Side-chain swaps in a nanobody against a bacterial TIR domain protein

The target is a TIR domain-containing protein from Betaproteobacteria: MSSTNKVFLSFALRDADLRDTLIEQINNENTPYLLEYLATKASWDPSWKEECQSKISECDGVIALITNQIIRADGQRWEIECAYKEKLPVLLLQGRSEKLAKKLPSIIDDKEFLDWTLPNIMTFINKLQK

The starting binder is this nanobody, numbered sequentially along its chain: QVQLQESGGGLVQPGGSLRLSCAASGFLISKYNMYWVRQAPEKGLEWVSTISYREGNKYYADSVKGRFTVSRDNAKNTLYLQMNSLKPEDAAQYYCAKPNSGFYSLKNLYRGQGTQVTVSS

In silico complex, binder last:
Amino acid sequence: MSSTNKVFLSFALRDADLRDTLIEQINNENTPYLLEYLATKASWDPSWKEECQSKISECDGVIALITNQIIRADGQRWEIECAYKEKLPVLLLQGRSEKLAKKLPSIIDDKEFLDWTLPNIMTFINKLQK
Amino acid sequence: QVQLQESGGGLVQPGGSLRLSCAASGFLISKYNMYWVRQAPEKGLEWVSTISYREGNKYYADSVKGRFTVSRDNAKNTLYLQMNSLKPEDAAQYYCAKPNSGFYSLKNLYRGQGTQVTVSS
Repeated sequence: MSSTNKVFLSFALRDADLRDTLIEQINNENTPYLLEYLATKASWDPSWKEECQSKISECDGVIALITNQIIRADGQRWEIECAYKEKLPVLLLQGRSEKLAKKLPSIIDDKEFLDWTLPNIMTFINKLQK
Repeated sequence: QVQLQESGGGLVQPGGSLRLSCAASGFLISKYNMYWVRQAPEKGLEWVSTISYREGNKYYADSVKGRFTVSRDNAKNTLYLQMNSLKPEDAAQYYCAKPNSGFYSLKNLYRGQGTQVTVSS
């Protein structure tokens, strides 16, 4: 019997429509999990940074929706940085069909990105239970 | 309606002190992280201080740490900034600010009209 996995969803605020799309897709699945995210991003605020780090440290994995918005999304970059610092599994999904910029932030420029498909998402989530 | 009204600014000599106040209405300051931000002429907004809603933890920019103290009086719904050992680089329009839903950036915080702090000999 596995415990319920907690998955942190990381996105740039300008991509909140993608957050809502993912939540809808996952809500149609029967696999138990808890989805966490921060609806606001305040990377300039140490209180927010501490809350962010605390929430991520309590999660079993992170799904990050990546678009070119990450270049200017300091909050999303902090979330991803926290996830790697905690050595959590991280799934990087291409969030839009738009080609990603050649020069991405260093926190992800050497990482594998996967297509946004339900099989890729559910495989990731199911592996966290073990 | 959400309103924030800053006061207490003025002209002070280097090394002097000022105490800023921010009267809030339309919401309870006890329910939100509250902020002080400032803007010098021809510069962008700069975060100065946060007081958290949960435990009242206090946070400061490195440039003001040890000299400024944020506090709140929940019964009066008022936020304060005690500024000691003022320097010319502290001269700015000071705003208290409340989180705004949605696009939560420094520019998009709810702010009052601000109060001017001038530091000169």

Every structure and every effect on binding described here comes from computation, not from experiment.

The first variant makes two swaps in the binder's CDR2 loop, R54->K and N57->K. Against the target, the pair makes for a better predicted binder. Neither original residue holds a steady contact, and K54 doesn't either, but K57 forms a salt bridge with target E50. That pairing of opposite charges is a plausible explanation, though neither swap is tested alone. This variant becomes the working design, the best so far and the base for further changes.

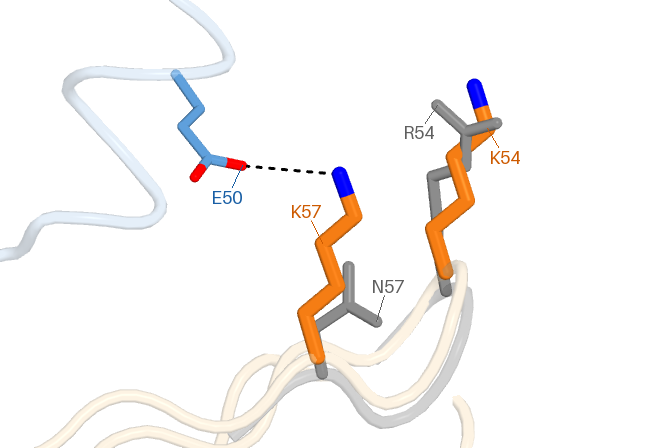
N57->K and R54->K with target E50, showing old side chains in gray, new ones in orange and the target in blue. These views use one predicted model apiece and draw its polar contacts as dashes; a bond that most other predictions lack is treated as absent in the text.

With L106->I in CDR3, the binder is predicted to be comparable to the working design. Leucine rests against target W44, and so does isoleucine. They are equally large and similarly greasy, so the tryptophan ring seems content with either. L106 stays.

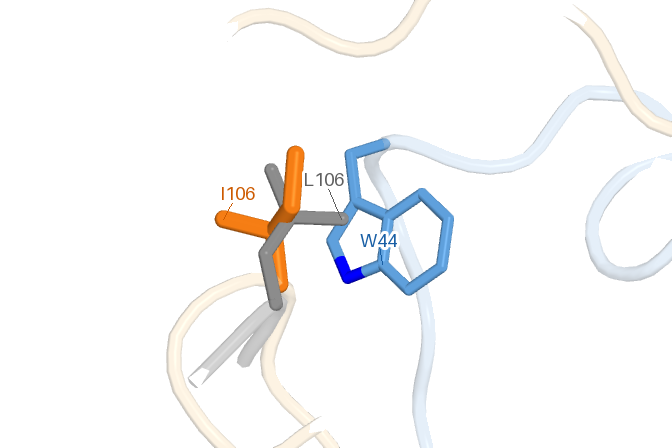
L106->I with target W44.

F103->Y, also in CDR3, basically pushes predicted binding nowhere. In the working design, the phenylalanine lies against target T40, A42 and W44, while the tyrosine sits against target R14. One resting place for an aromatic ring appears about as good as the other, and the swap is not kept.

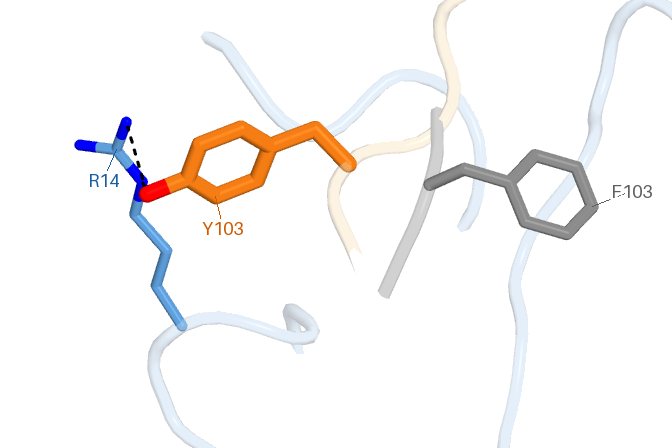
F103->Y with target R14, the old binder overlaid on the new pose.

The next variant combines Y59->I in CDR2 with G102->Q in CDR3. According to the prediction, it binds far worse than the working design. Binder Y59 normally covers target P46, S47 and E50 and hydrogen bonds to E50, while G102 only grazes target L13 and T40. The variant cannot be placed reliably on the target, so its contacts are unknown. Losing the tyrosine's ring and hydroxyl is a likely cause, but replacing a flexible glycine could matter too. Both swaps are dropped.

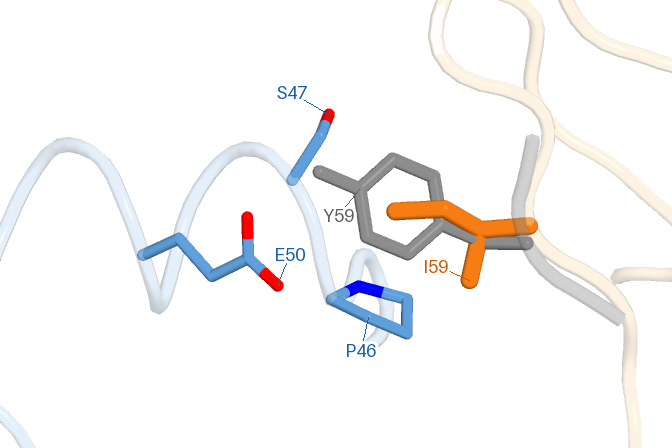
Y59->I with target P46, S47 and E50.

Against the target, Y104->D in CDR3 is expected to make for a better binder. The tyrosine leans on target L13 and K41. The aspartate sits against K41 and A73, makes a backbone hydrogen bond with target W44, and hydrogen bonds to the backbone of target G75. A short carboxylate is a good acceptor for backbone NH groups, which may be why it suits this spot. Elsewhere, binder T50 settles against target D45. D104 joins the working design.

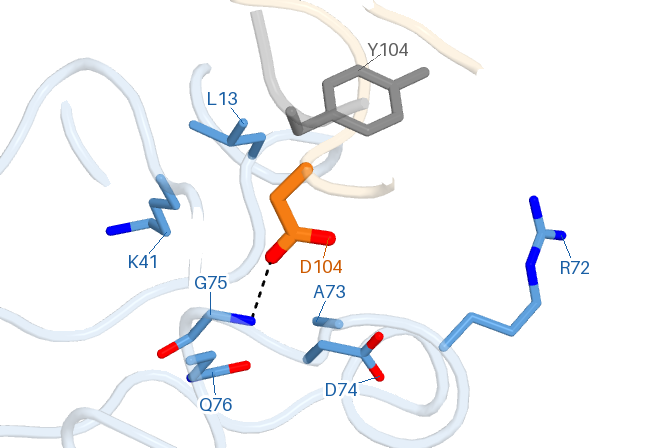
Y104->D with target L13, K41 and R72 through Q76.

The binder with Y35->M, in CDR1, is predicted to be far weaker than the working design. Y35 presses against target W44 and D45 and hydrogen bonds to D45. Methionine offers neither a flat ring nor a hydroxyl, and with it no trustworthy bound arrangement emerges. Y35 stays.

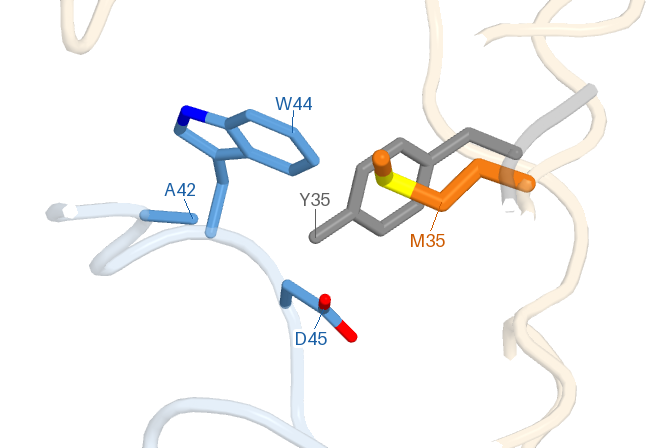
Y35->M with target A42, W44 and D45.

At the same position, Y35->V pushes predicted binding downward. Valine still reaches target W44, but the packing and hydrogen bond with D45 are gone. This suggests that a greasy contact with the tryptophan is only part of the tyrosine's job. The working design is unchanged.

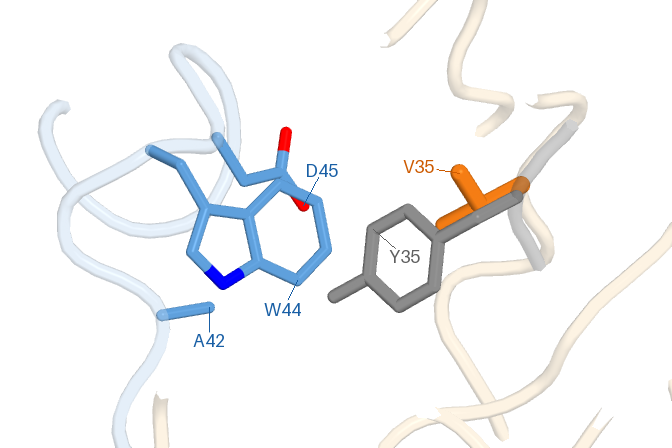
Y35->V with target A42, W44 and D45.

T50->E and Y59->T come together in CDR2. According to the prediction, this variant binds far worse than the working design. Binder T50 touches and hydrogen bonds to target D45, and Y59 lies along target P46, S47 and E50. Their replacements have no dependable modelled position. Glutamate would probably bring a negative charge up against D45, and threonine is much too short to mimic tyrosine, but the two effects can't be separated. Neither swap is kept.

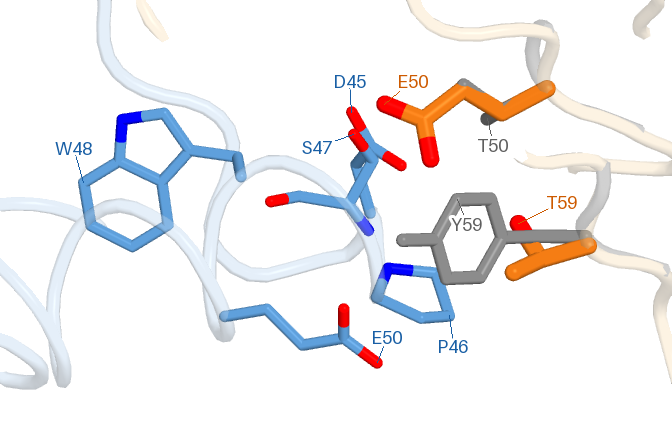
Y59->T and T50->E with target D45, P46, S47, W48 and E50, the variant overlaid on the earlier design's pose.

Back in CDR3, F103->D makes for a better computed binder. By now the phenylalanine rests against target R14, and the aspartate turns that contact into a salt bridge. Binder N33 also picks up a hydrogen bond to target D45. Since tyrosine made no real difference here, the arginine seems to prefer an opposite charge to another ring. D103 is carried forward.

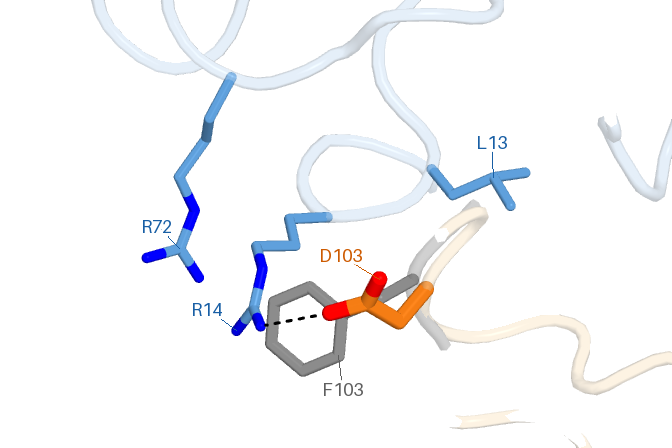
F103->D with target L13, R14 and R72.

With S105->K in the same loop, the binder is predicted to be stronger than the working design. Serine only brushes target W44. The longer lysine reaches target D74 for a salt bridge and hydrogen bonds to the backbone of target R72. Next door, binder D104 gains a hydrogen bond to the backbone of D74, although this puts two negative side chains close together, and the lysine may help offset their repulsion. Binder N33 loses its bond to target D45. K105 enters the working design.

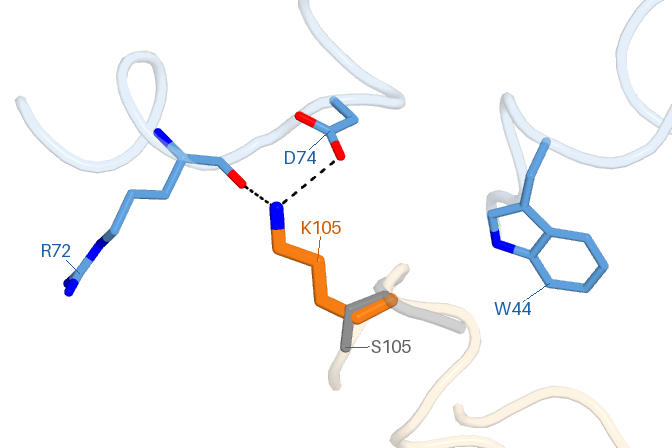
S105->K with target W44, R72 and D74.

E55->G, in CDR2, basically leaves predicted binding where it is. Neither the glutamate nor the glycine has a lasting contact with the target, so there is probably little to gain or lose. E55 stays.

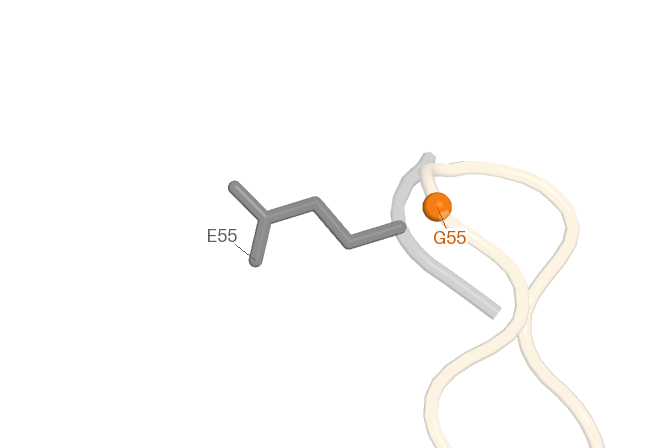
E55->G, with no target residue near enough to draw.

D104->Y puts the original tyrosine back into CDR3. According to the prediction, this variant binds worse than the working design. Tyrosine keeps the contact with target K41 and the backbone hydrogen bond with W44, but gives up the bonds to the backbone of target D74 and G75. The losses spread: binder Y53 no longer hydrogen bonds to target E51, binder P99 leaves target T40, and binder D103 loses its salt bridge to target R14. Removing the like charge beside D74 apparently doesn't make up for this, and D104 stays.

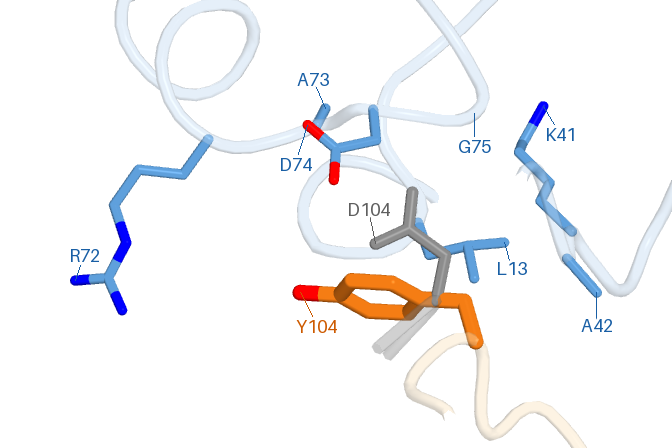
D104->Y with target L13, K41, A42 and R72 through G75.

Against the target, D104->W makes for a far worse predicted binder. Tryptophan keeps the backbone bond with target W44 but shifts onto T40 and A42, with no bonds to D74 or G75. Binder T50 loses its packing against target D45, Y53 its bond to target E51, and P99 its contact with target T40. Both aromatics trail aspartate here, which suggests that a small hydrogen bond acceptor is worth more than bulk. The swap is dropped.

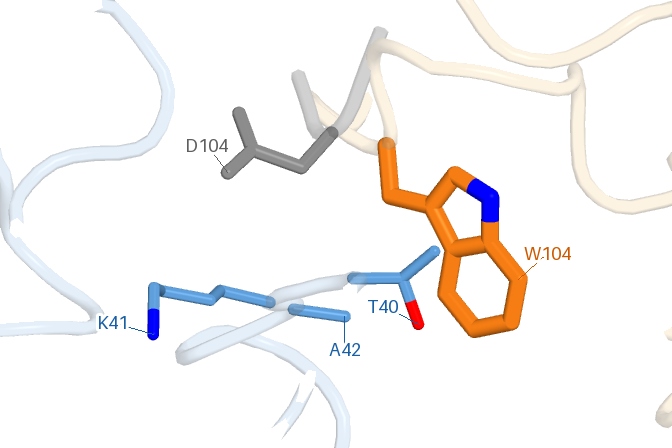
D104->W with target T40, K41 and A42, the old binder overlaid on the new pose.

The binder with K57->D in CDR2 and G102->Y in CDR3 is predicted to be stronger than the working design. K57 no longer holds its earlier salt bridge, and D57 has no steady partner either. Position 102 just skims target L13 and R14, whether glycine or tyrosine. The visible gain is elsewhere, as binder N33 hydrogen bonds to target D45 and S47. The swapped residues' own contacts don't explain the result, and neither can be credited alone. Both are carried forward.

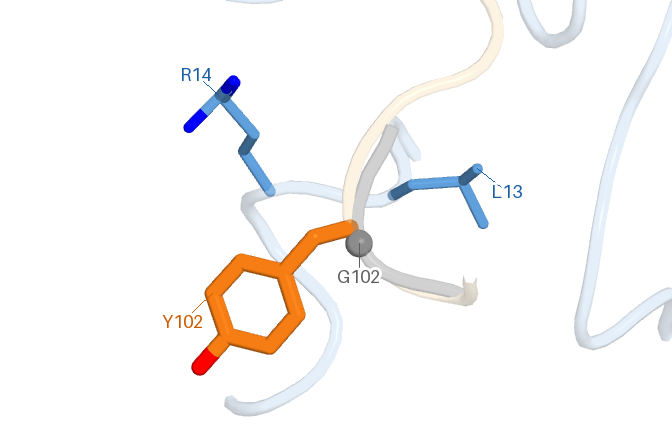
G102->Y with target L13 and R14.

S101->E, in CDR3, pushes predicted binding neither up nor down. Serine lightly touches target L13, A39 and T40, while glutamate makes firmer contact with T40. Its charge finds no partner, which may be why the closer fit adds nothing clear. S101 stays.

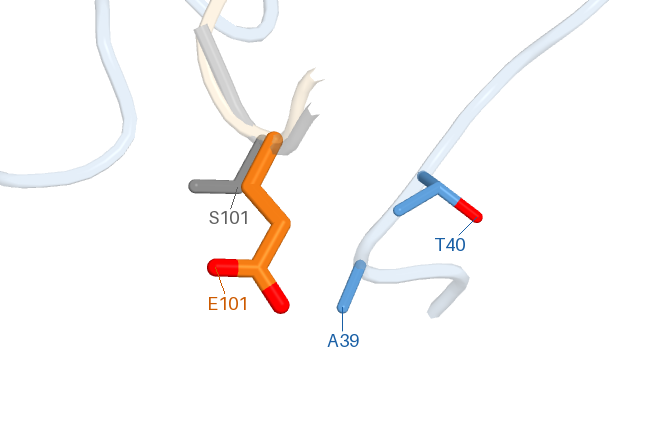
S101->E with target A39 and T40.

According to the prediction, the Y35->L variant in CDR1 binds far worse than the working design. Like valine, leucine keeps contact with target W44 and lets go of D45. Binder N33 also loses its bond to D45, and binder Y53 stops packing against target E51. A new contact between binder T50 and target S47 evidently doesn't compensate. Methionine, valine and leucine all lack the ring and the hydroxyl, so either or both may be what matters. Y35 stays.

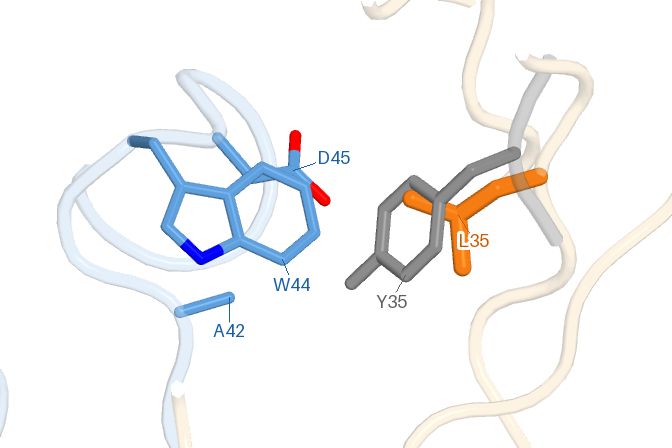
Y35->L with target A42, W44 and D45.

The best design overall is the working design that emerged from K57->D and G102->Y. Relative to the start it carries R54->K, N57->D, G102->Y, F103->D, Y104->D and S105->K. It is predicted to bind far better than the starting nanobody, and its interface is modelled with confidence.

Its sequence is: QVQLQESGGGLVQPGGSLRLSCAASGFLISKYNMYWVRQAPEKGLEWVSTISYKEGDKYYADSVKGRFTVSRDNAKNTLYLQMNSLKPEDAAQYYCAKPNSYDDKLKNLYRGQGTQVTVSS

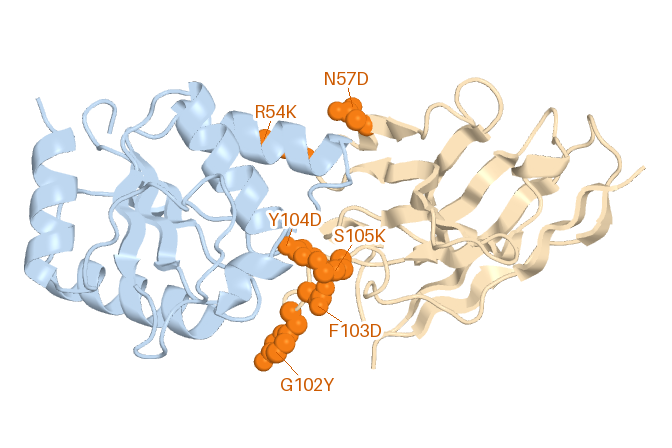
The whole final complex, with the target in pale blue, the binder in pale orange and the side chains that differ from the start as orange spheres.

So what does this target want? The predictions favor aromatic and greasy side chains around target W44, supplied by binder Y35, framework W47, L106 and L109, with isoleucine an acceptable alternative at 106. They favor hydrogen bond donors around target D45, supplied by binder N33, Y35 and T50. Along the adjoining helix, binder Y59 and Y53 both pack and hydrogen bond, pairing with target E50 and E51 respectively.

In CDR3, where P99 rests on target T40, the predictions favor well-placed charges: aspartate at 103 for target R14, aspartate at 104 for the backbone of target D74 and G75, and lysine at 105 for target D74 and the backbone of R72. The swaps tried at binder 55 and 101 matter little, and the separate worth of those at 54, 57 and 102 is unresolved. The predictions argue against aliphatic replacements for Y35 and bulky rings at 104. They also suggest caution about removing Y59 or putting an acid at binder position 50, though those swaps appear only in paired variants.